# Substitutions in a nanobody against an OBG-type G domain protein

The target was an OBG-type G domain-containing protein from the Microgenomates group, possibly a single domain of it, with this sequence: MPHVEKTEILIHCIDAAAENPKKIYETVRNEFKQFNPLLLNKLEIILITKTDLVSEKKLKEIIPILKKIKKEVLTYSLYNQESIAVLKQKIKDSLKAKA

The starting binder was a 123-residue nanobody (VHH): QVQLQESGGGLVQAGGSLRLSCAASERDDDIDYMGWFRQAPGREREFLAQINIRTGSTYYAESVKDRTTISRDNAKNTVYLEMNNLNADDTGIYFCAASLVWTPGDKRIYQYWGQGTQVTVSS

Predicted structure:
Amino acid sequence: MPHVEKTEILIHCIDAAAENPKKIYETVRNEFKQFNPLLLNKLEIILITKTDLVSEKKLKEIIPILKKIKKEVLTYSLYNQESIAVLKQKIKDSLKAKA
Amino acid sequence: QVQLQESGGGLVQAGGSLRLSCAASERDDDIDYMGWFRQAPGREREFLAQINIRTGSTYYAESVKDRTTISRDNAKNTVYLEMNNLNADDTGIYFCAASLVWTPGDKRIYQYWGQGTQVTVSS
């Protein structure tokens, strides 16, 4: 994981189909802590991926769970070019705020 | 529980403008975005515009961005939609929606919806 140590923003991807998304989030955060606790100080974005592959009901279930973590939450789908452009712009804006 | 109420619909002449309001019944700390959709008869709801109610940042569907403005009045928990140069294709039910996360075109991600207000454009 040496490339992660050089980044300014941590993007935490969680599949929209996840049954226990909060537990998945916490597991990855614990792995970062054990690997290099400085990763926990970086700006973090939760990216809900593959949103095109799940039902509307599943989306309405997973989003509020992840929003309560109090990190920036974005959605992403490979078949939605607007979500790609928004992710790029959000990263750019977040890097400017840190400068 | 947040409830959204649209107003300002009705009959408009072609070439005219619409100005819609959406009032939220209460503030919800988890809601960051409000937006507008519309639905013509027999068609799916179409995204028009979204605003981040915290920052004021806006996003518009490409098809309407040259004639559409979304704005907010946070003191009244209200967002507005203005659209100019209307034509018959703009006839439909206009819906307000609210989302916890940024998602301009994906109606499935909006958590709250109003009942809609009819806009009819006559020639």

The site on the target combined helical surface with a strand running from Val73 to Thr75. One stretch, from Thr51 to Lys67, included Leu59, Ile63 and Pro64. Another, from Glu82 to Asp93, included Val86, Leu87 and Lys90. The site therefore offered a mix of hydrophobic side chains, charges and backbone groups.

All structures and changes in binding described here were computed, not measured. Residues are numbered sequentially along each chain, so the nanobody's numbers do not follow an antibody numbering scheme. Each round made one substitution in the working design, meaning the best design up to that point. At the outset this was the starting nanobody, which the modelling could not place on the target with confidence.

## Round 1: Leu100→Asp

Leu100→Asp, in the binder's third complementarity-determining loop (CDR3), lowered predicted affinity. Neither version had a reliable pose, so no particular contact could be blamed. Aspartate replaces a hydrophobic side chain with a short, charged one that is costly to remove from water, which may have been the difficulty. Leu100 stayed.

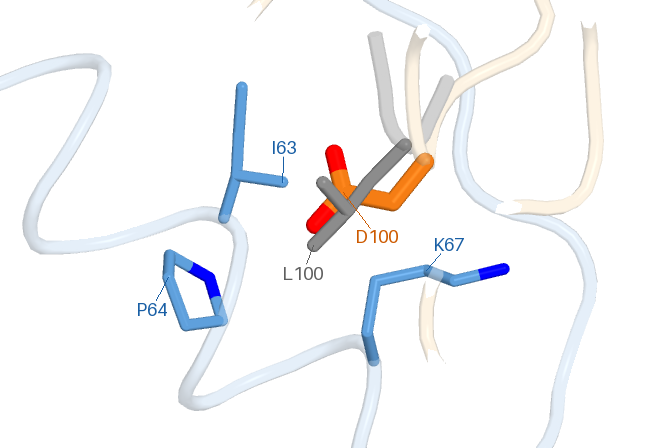
Leu100→Asp near target Ile63, Pro64 and Lys67, with the old side chain in gray, the new one in orange and target residues in blue. Only one of the repeated predictions is pictured each time, with dashes for its possible hydrogen bonds; a bond that most other predictions lack is treated as absent in the text.

## Round 2: Val101→Tyr

With Val101→Tyr, at the next CDR3 position, the nanobody underperformed the working design in silico. Its placement was again uncertain before and after. Tyrosine needs much more room than valine and carries a polar hydroxyl, so a poor fit was one possible reason. The substitution was dropped.

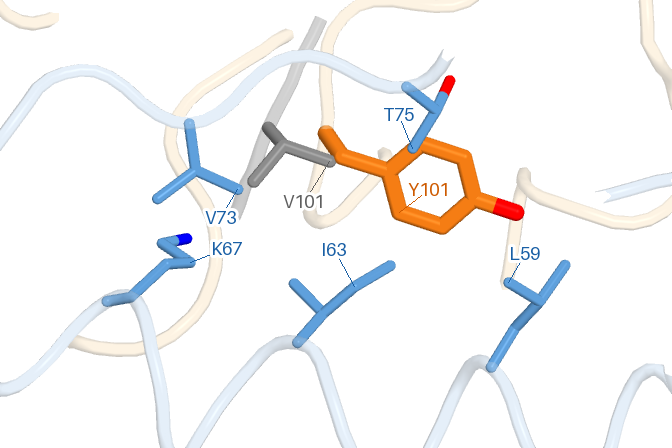
Val101→Tyr with target Leu59, Ile63, Lys67, Val73 and Thr75.

## Round 3: Tyr110→Trp

Tyr110→Trp, late in CDR3, left predicted affinity about the same. Exchanging one aromatic side chain for a larger one did not settle the nanobody into a definite pose, and the working design kept its tyrosine.

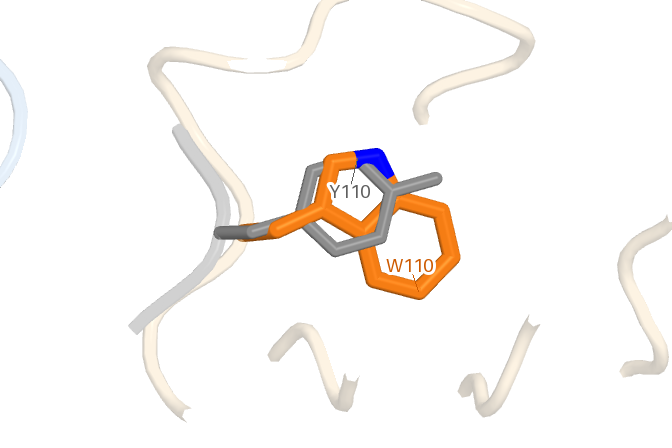
Tyr110→Trp, with no target residue close enough to be drawn.

## Round 4: Trp102→Val

The modelled interaction got weaker with Trp102→Val in CDR3. There were no dependable contacts to compare. Both residues are hydrophobic, but valine has far less surface than the indole ring, which suggested that size or shape mattered here. Trp102 was retained.

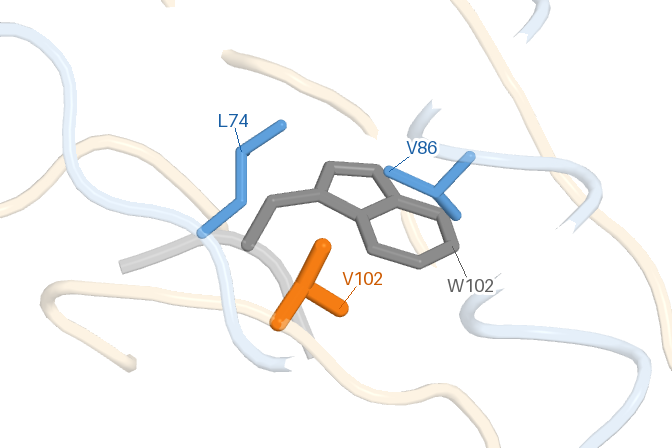
Trp102→Val beside target Leu74 and Val86.

## Round 5: Tyr110→Ile

Tyr110→Ile made no appreciable difference to predicted affinity, and the pose remained unresolved. This CDR3 position had now accepted both a larger ring and a branched aliphatic side chain, suggesting that little depended on it in this background. The working design was unchanged.

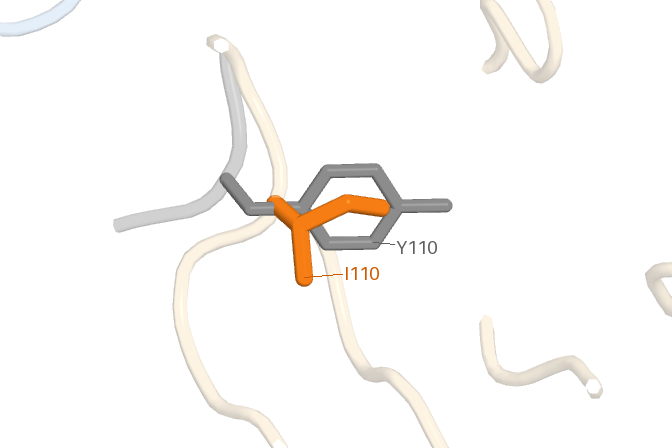
Tyr110→Ile, with no target residue within drawing range.

## Round 6: Arg108→Trp

Predicted affinity fell with Arg108→Trp, also in CDR3. A flexible, positively charged side chain with several hydrogen-bond donors gave way to a rigid, neutral ring system. Without a trustworthy pose for either design, it was unclear which of those properties mattered. Arg108 stayed.

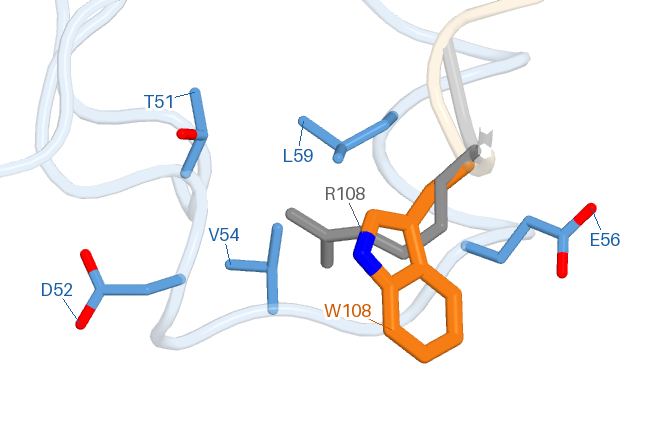
Arg108→Trp among target Thr51, Asp52, Val54, Glu56 and Leu59.

## Round 7: Tyr59→Lys

Tyr59→Lys, in the binder's CDR2, performed on a par with the working design in silico. Trading the ring for a positive charge left the nanobody's position on the target as uncertain as before, and the lysine was not carried forward.

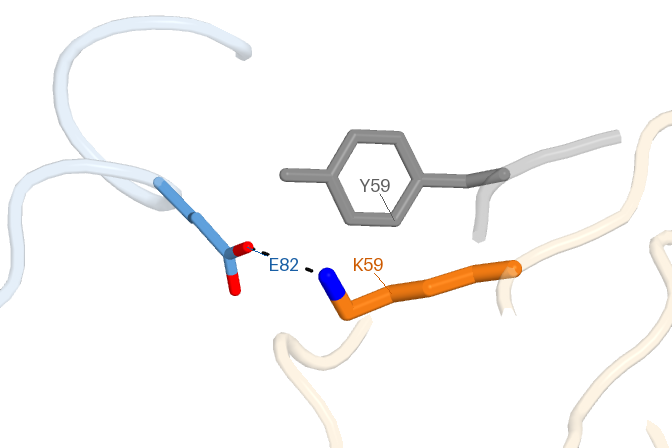
Binder Tyr59→Lys near target Glu82.

## Round 8: Gly105→Leu

Gly105→Leu, in the middle of CDR3, raised predicted affinity. The nanobody now adopted a well-defined pose, in which Leu105 lay against target Glu82.

A leucine can rest on the methylene groups of a glutamate, although that is a modest hydrophobic surface. Replacing glycine also narrows the conformations open to a loop, so the gain may have come partly from favoring a particular CDR3 shape. This variant became the working design.

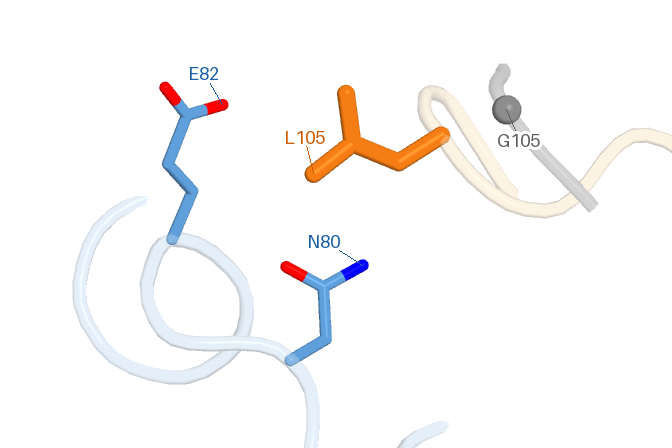
Gly105→Leu next to target Asn80 and Glu82.

## Round 9: Ser57→Glu

The modelled interaction got stronger with Ser57→Glu in CDR2. The serine had made no consistent contact with the target, whereas the longer glutamate formed a salt bridge with target Lys90.

The new carboxylate also lay close to the like charge of target Asp93, and binder Leu105 lost its packing against Glu82. The attraction to the lysine presumably outweighed these costs, a reminder to read a charge against all of its neighbors. Glu57 joined Leu105 in the working design.

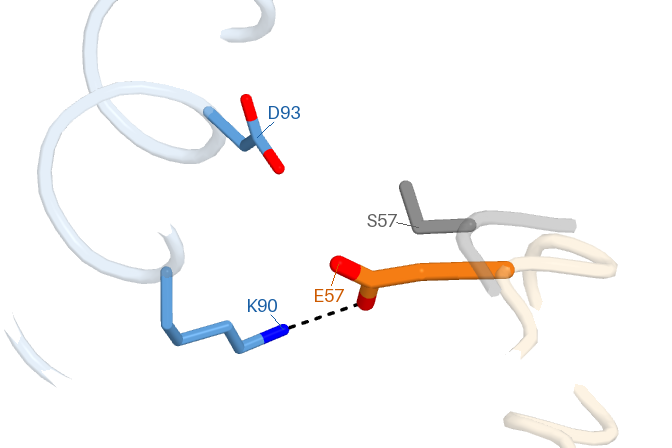
Ser57→Glu with target Lys90 and Asp93.

## Round 10: Tyr59→Leu

The nanobody carrying Tyr59→Leu in CDR2 outperformed the working design in silico. Both the old and new side chains packed against target Val86, but the surroundings shifted. Binder Glu57 gained packing against target Lys90, while binder Tyr33 lost a hydrogen bond to that lysine and binder Asp30 lost contact with target Lys67.

A compact aliphatic side chain may have suited the valine better and let CDR2 sit closer, though this mixed exchange of contacts did not establish a cause. The earlier lysine had brought no gain, but it was tested before there was a defined pose. Binder Leu59 was carried forward.

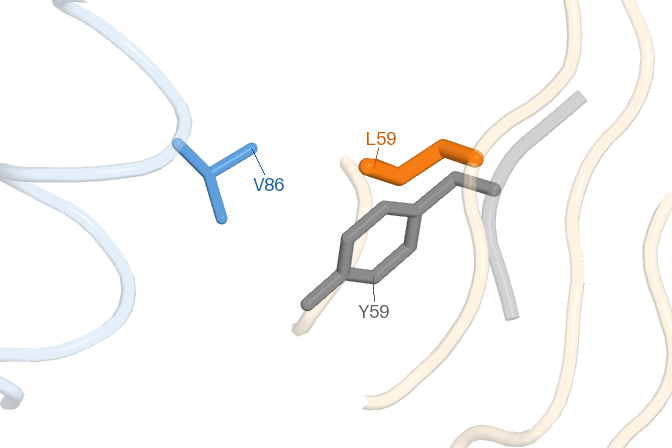
Binder Tyr59→Leu against target Val86.

## Round 11: Trp102→Phe

Trp102→Phe gave a lower predicted affinity. The CDR3 tryptophan had packed against target Leu74, Val86, Leu87 and Lys90. Its backbone had paired with the backbone of target Val73 and Thr75, and had also hydrogen-bonded to the Thr75 side chain.

Phenylalanine still touched Leu74, Val86 and Lys90, but it missed Leu87, and those hydrogen bonds disappeared. Elsewhere, binder Glu57 lost its packing on Lys90, Thr103 its hydrogen bond to Thr75, and Ile109 its contact with Thr51. Only a contact between binder Gln111 and target Lys60 was gained.

The full indole ring seemed to seat the loop so that its backbone could pair with the target strand. A side-chain change can thus cost main-chain bonds. Trp102 remained.

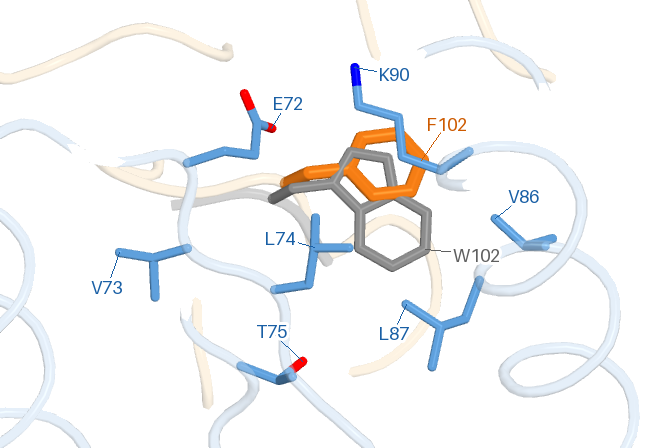
Trp102→Phe with target Glu72 to Thr75, Val86, Leu87 and Lys90.

## Round 12: Lys107→Glu

Predicted affinity was essentially unchanged by Lys107→Glu in CDR3. Neither side chain made a lasting contact with the target. A charge reversal with so little effect was consistent with a position facing solvent, and the working design kept Lys107.

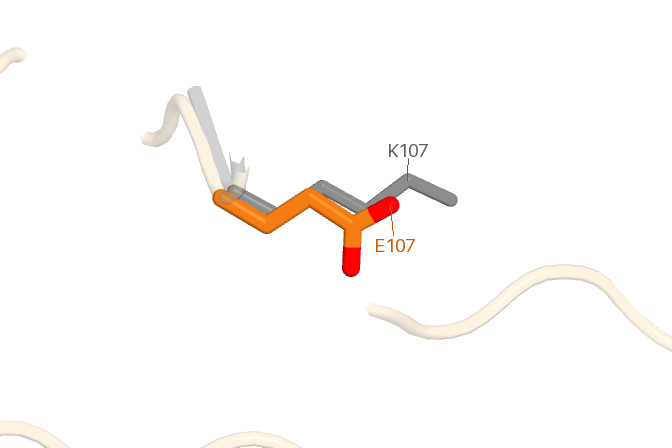
Lys107→Glu, with no target residue near enough to show.

## Round 13: Leu105→Gly

Leu105→Gly, which restored the original CDR3 residue, strengthened the modelled interaction. By this stage the leucine only grazed target Glu82. Glycine made no regular contact, and binder Thr103 lost its hydrogen bond to target Thr75, so the contacts did not explain the gain.

The same exchange had gone in leucine's favor before CDR2 was altered. Perhaps Glu57 and binder Leu59 now helped hold the pose, leaving glycine's backbone freedom more useful than a marginal contact. A residue's value can depend on the rest of the design. Gly105 was adopted, alongside both CDR2 substitutions.

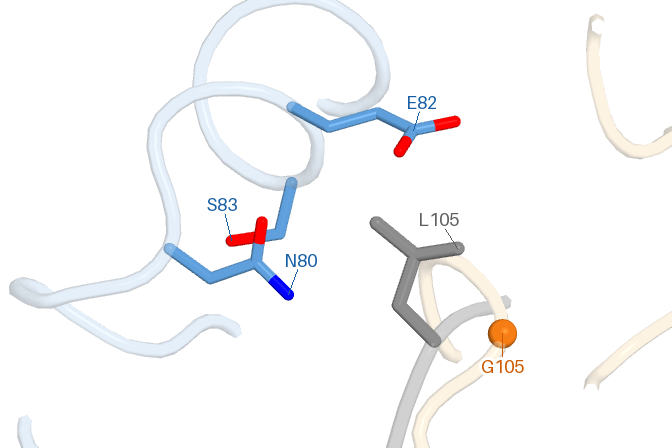
Leu105→Gly near target Asn80, Glu82 and Ser83.

## Round 14: Ile109→Leu

With Ile109→Leu in CDR3, predicted affinity dropped sharply. Isoleucine had packed against target Thr51, Leu59, Ile63 and Thr75. Leucine kept only Leu59 and Thr75, and a new hydrogen bond from binder Tyr33 to target Glu72 did not make up the difference.

The two residues are isomers, but isoleucine branches at the beta carbon and leucine one carbon farther out. The large loss suggested that this patch selected for shape as well as hydrophobicity. Ile109 stayed.

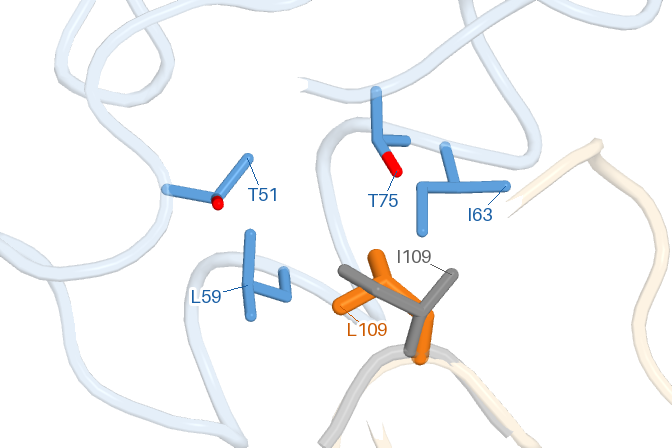
Ile109→Leu among target Thr51, Leu59, Ile63 and Thr75.

## Round 15: Gln111→Ala

Gln111→Ala, near the end of CDR3, left the modelled interaction about as strong as before. Glutamine had rested against target Lys60, and alanine made no steady contact. Packing between two flexible, polar side chains at the rim of an interface probably contributed little. The working design retained Gln111.

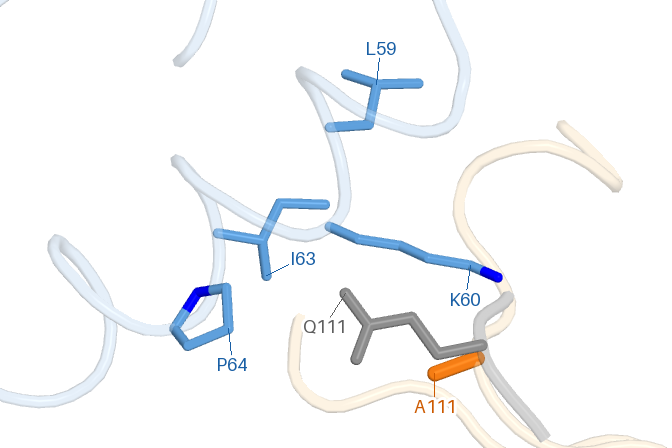
Gln111→Ala near target Leu59, Lys60, Ile63 and Pro64.

## Round 16: Trp102→Val

Trp102→Val, this time made in the design with the altered CDR2, underperformed by a wide margin in silico. Tryptophan had supplied the packing on target Leu74, Val86, Leu87 and Lys90 and the backbone pairing with Val73 and Thr75. With valine, the nanobody could no longer be placed reliably at all.

This agreed with the earlier results at the position. Phenylalanine had preserved part of the packing at a plain cost, and the much smaller valine apparently could not anchor the loop. Trp102 was kept.

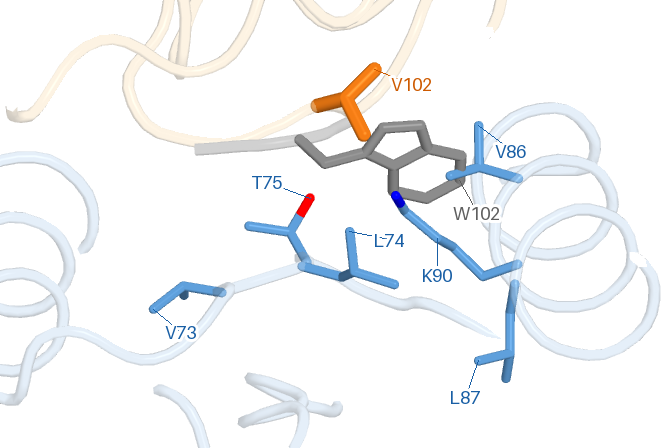
Trp102→Val with target Val73, Leu74, Thr75, Val86, Leu87 and Lys90.

## Round 17: Ile109→Phe

Ile109→Phe weakened the modelled interaction. The ring touched the same target residues as isoleucine: Thr51, Leu59, Ile63 and Thr75. Binder Pro104 gained packing on Thr75, and binder Arg108 gained packing and a hydrogen bond with Thr51. However, Trp102 lost its backbone hydrogen bonds to Val73 and Thr75.

The bulkier side chain may have filled the patch at the price of pushing CDR3 out of line with the strand. Together with the leucine result, this suggested that isoleucine both covered the patch and left the neighboring backbone well placed. The substitution was not kept.

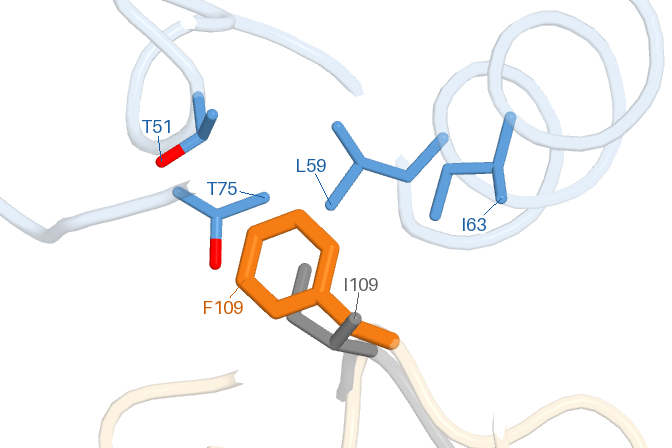
Ile109→Phe with target Thr51, Leu59, Ile63 and Thr75.

## The resulting design

The best design was the one reached in round 13. It differed from the start by Ser57→Glu/Tyr59→Leu, had a far higher predicted affinity, and formed a confidently modelled interface.

Its sequence was: QVQLQESGGGLVQAGGSLRLSCAASERDDDIDYMGWFRQAPGREREFLAQINIRTGETLYAESVKDRTTISRDNAKNTVYLEMNNLNADDTGIYFCAASLVWTPGDKRIYQYWGQGTQVTVSS

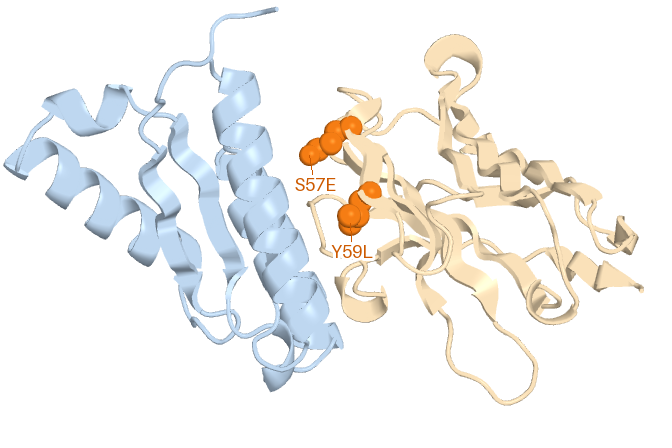
The whole final complex, with the target in pale blue, the binder in pale orange and the side chains that differ from the start as orange spheres.

## What the predictions favor against this target

The predictions favored an interface built on CDR3, with Trp102 and Ile109 as its clearest anchors. Binder position 102 needed a large aromatic side chain that reached target Leu74, Val86, Leu87 and Lys90 while its backbone paired with Val73 and Thr75. Position 109 needed isoleucine's shape against target Thr51, Leu59, Ile63 and Thr75.

The neighboring residues extended that surface. Binder Leu100 covered target Ile63, Pro64 and Lys67, and Val101 met Ile63 and Val73, which suits aliphatic side chains. Arg108 hydrogen-bonded to the backbone of target Thr51 and Val54, a role for a long polar donor. Binder Pro104 against target Ser83 and Val86, and a salt bridge from Asp32 in CDR1 to target Lys67, also contributed contacts but were never tested.

In CDR2, the predictions favored glutamate at position 57 to pair with target Lys90, despite nearby Glu72 and Asp93, and leucine at position 59 against Val86. With those in place, glycine was preferred at 105. Binder positions 107, 110 and 111 tolerated the substitutions tried without gaining from them.

The changes to avoid, by these predictions, were a smaller side chain at 102, leucine or phenylalanine at 109, aspartate at 100, bulky aromatics at 101 or 108, and extra packing bought at the expense of the backbone pairing with the target strand.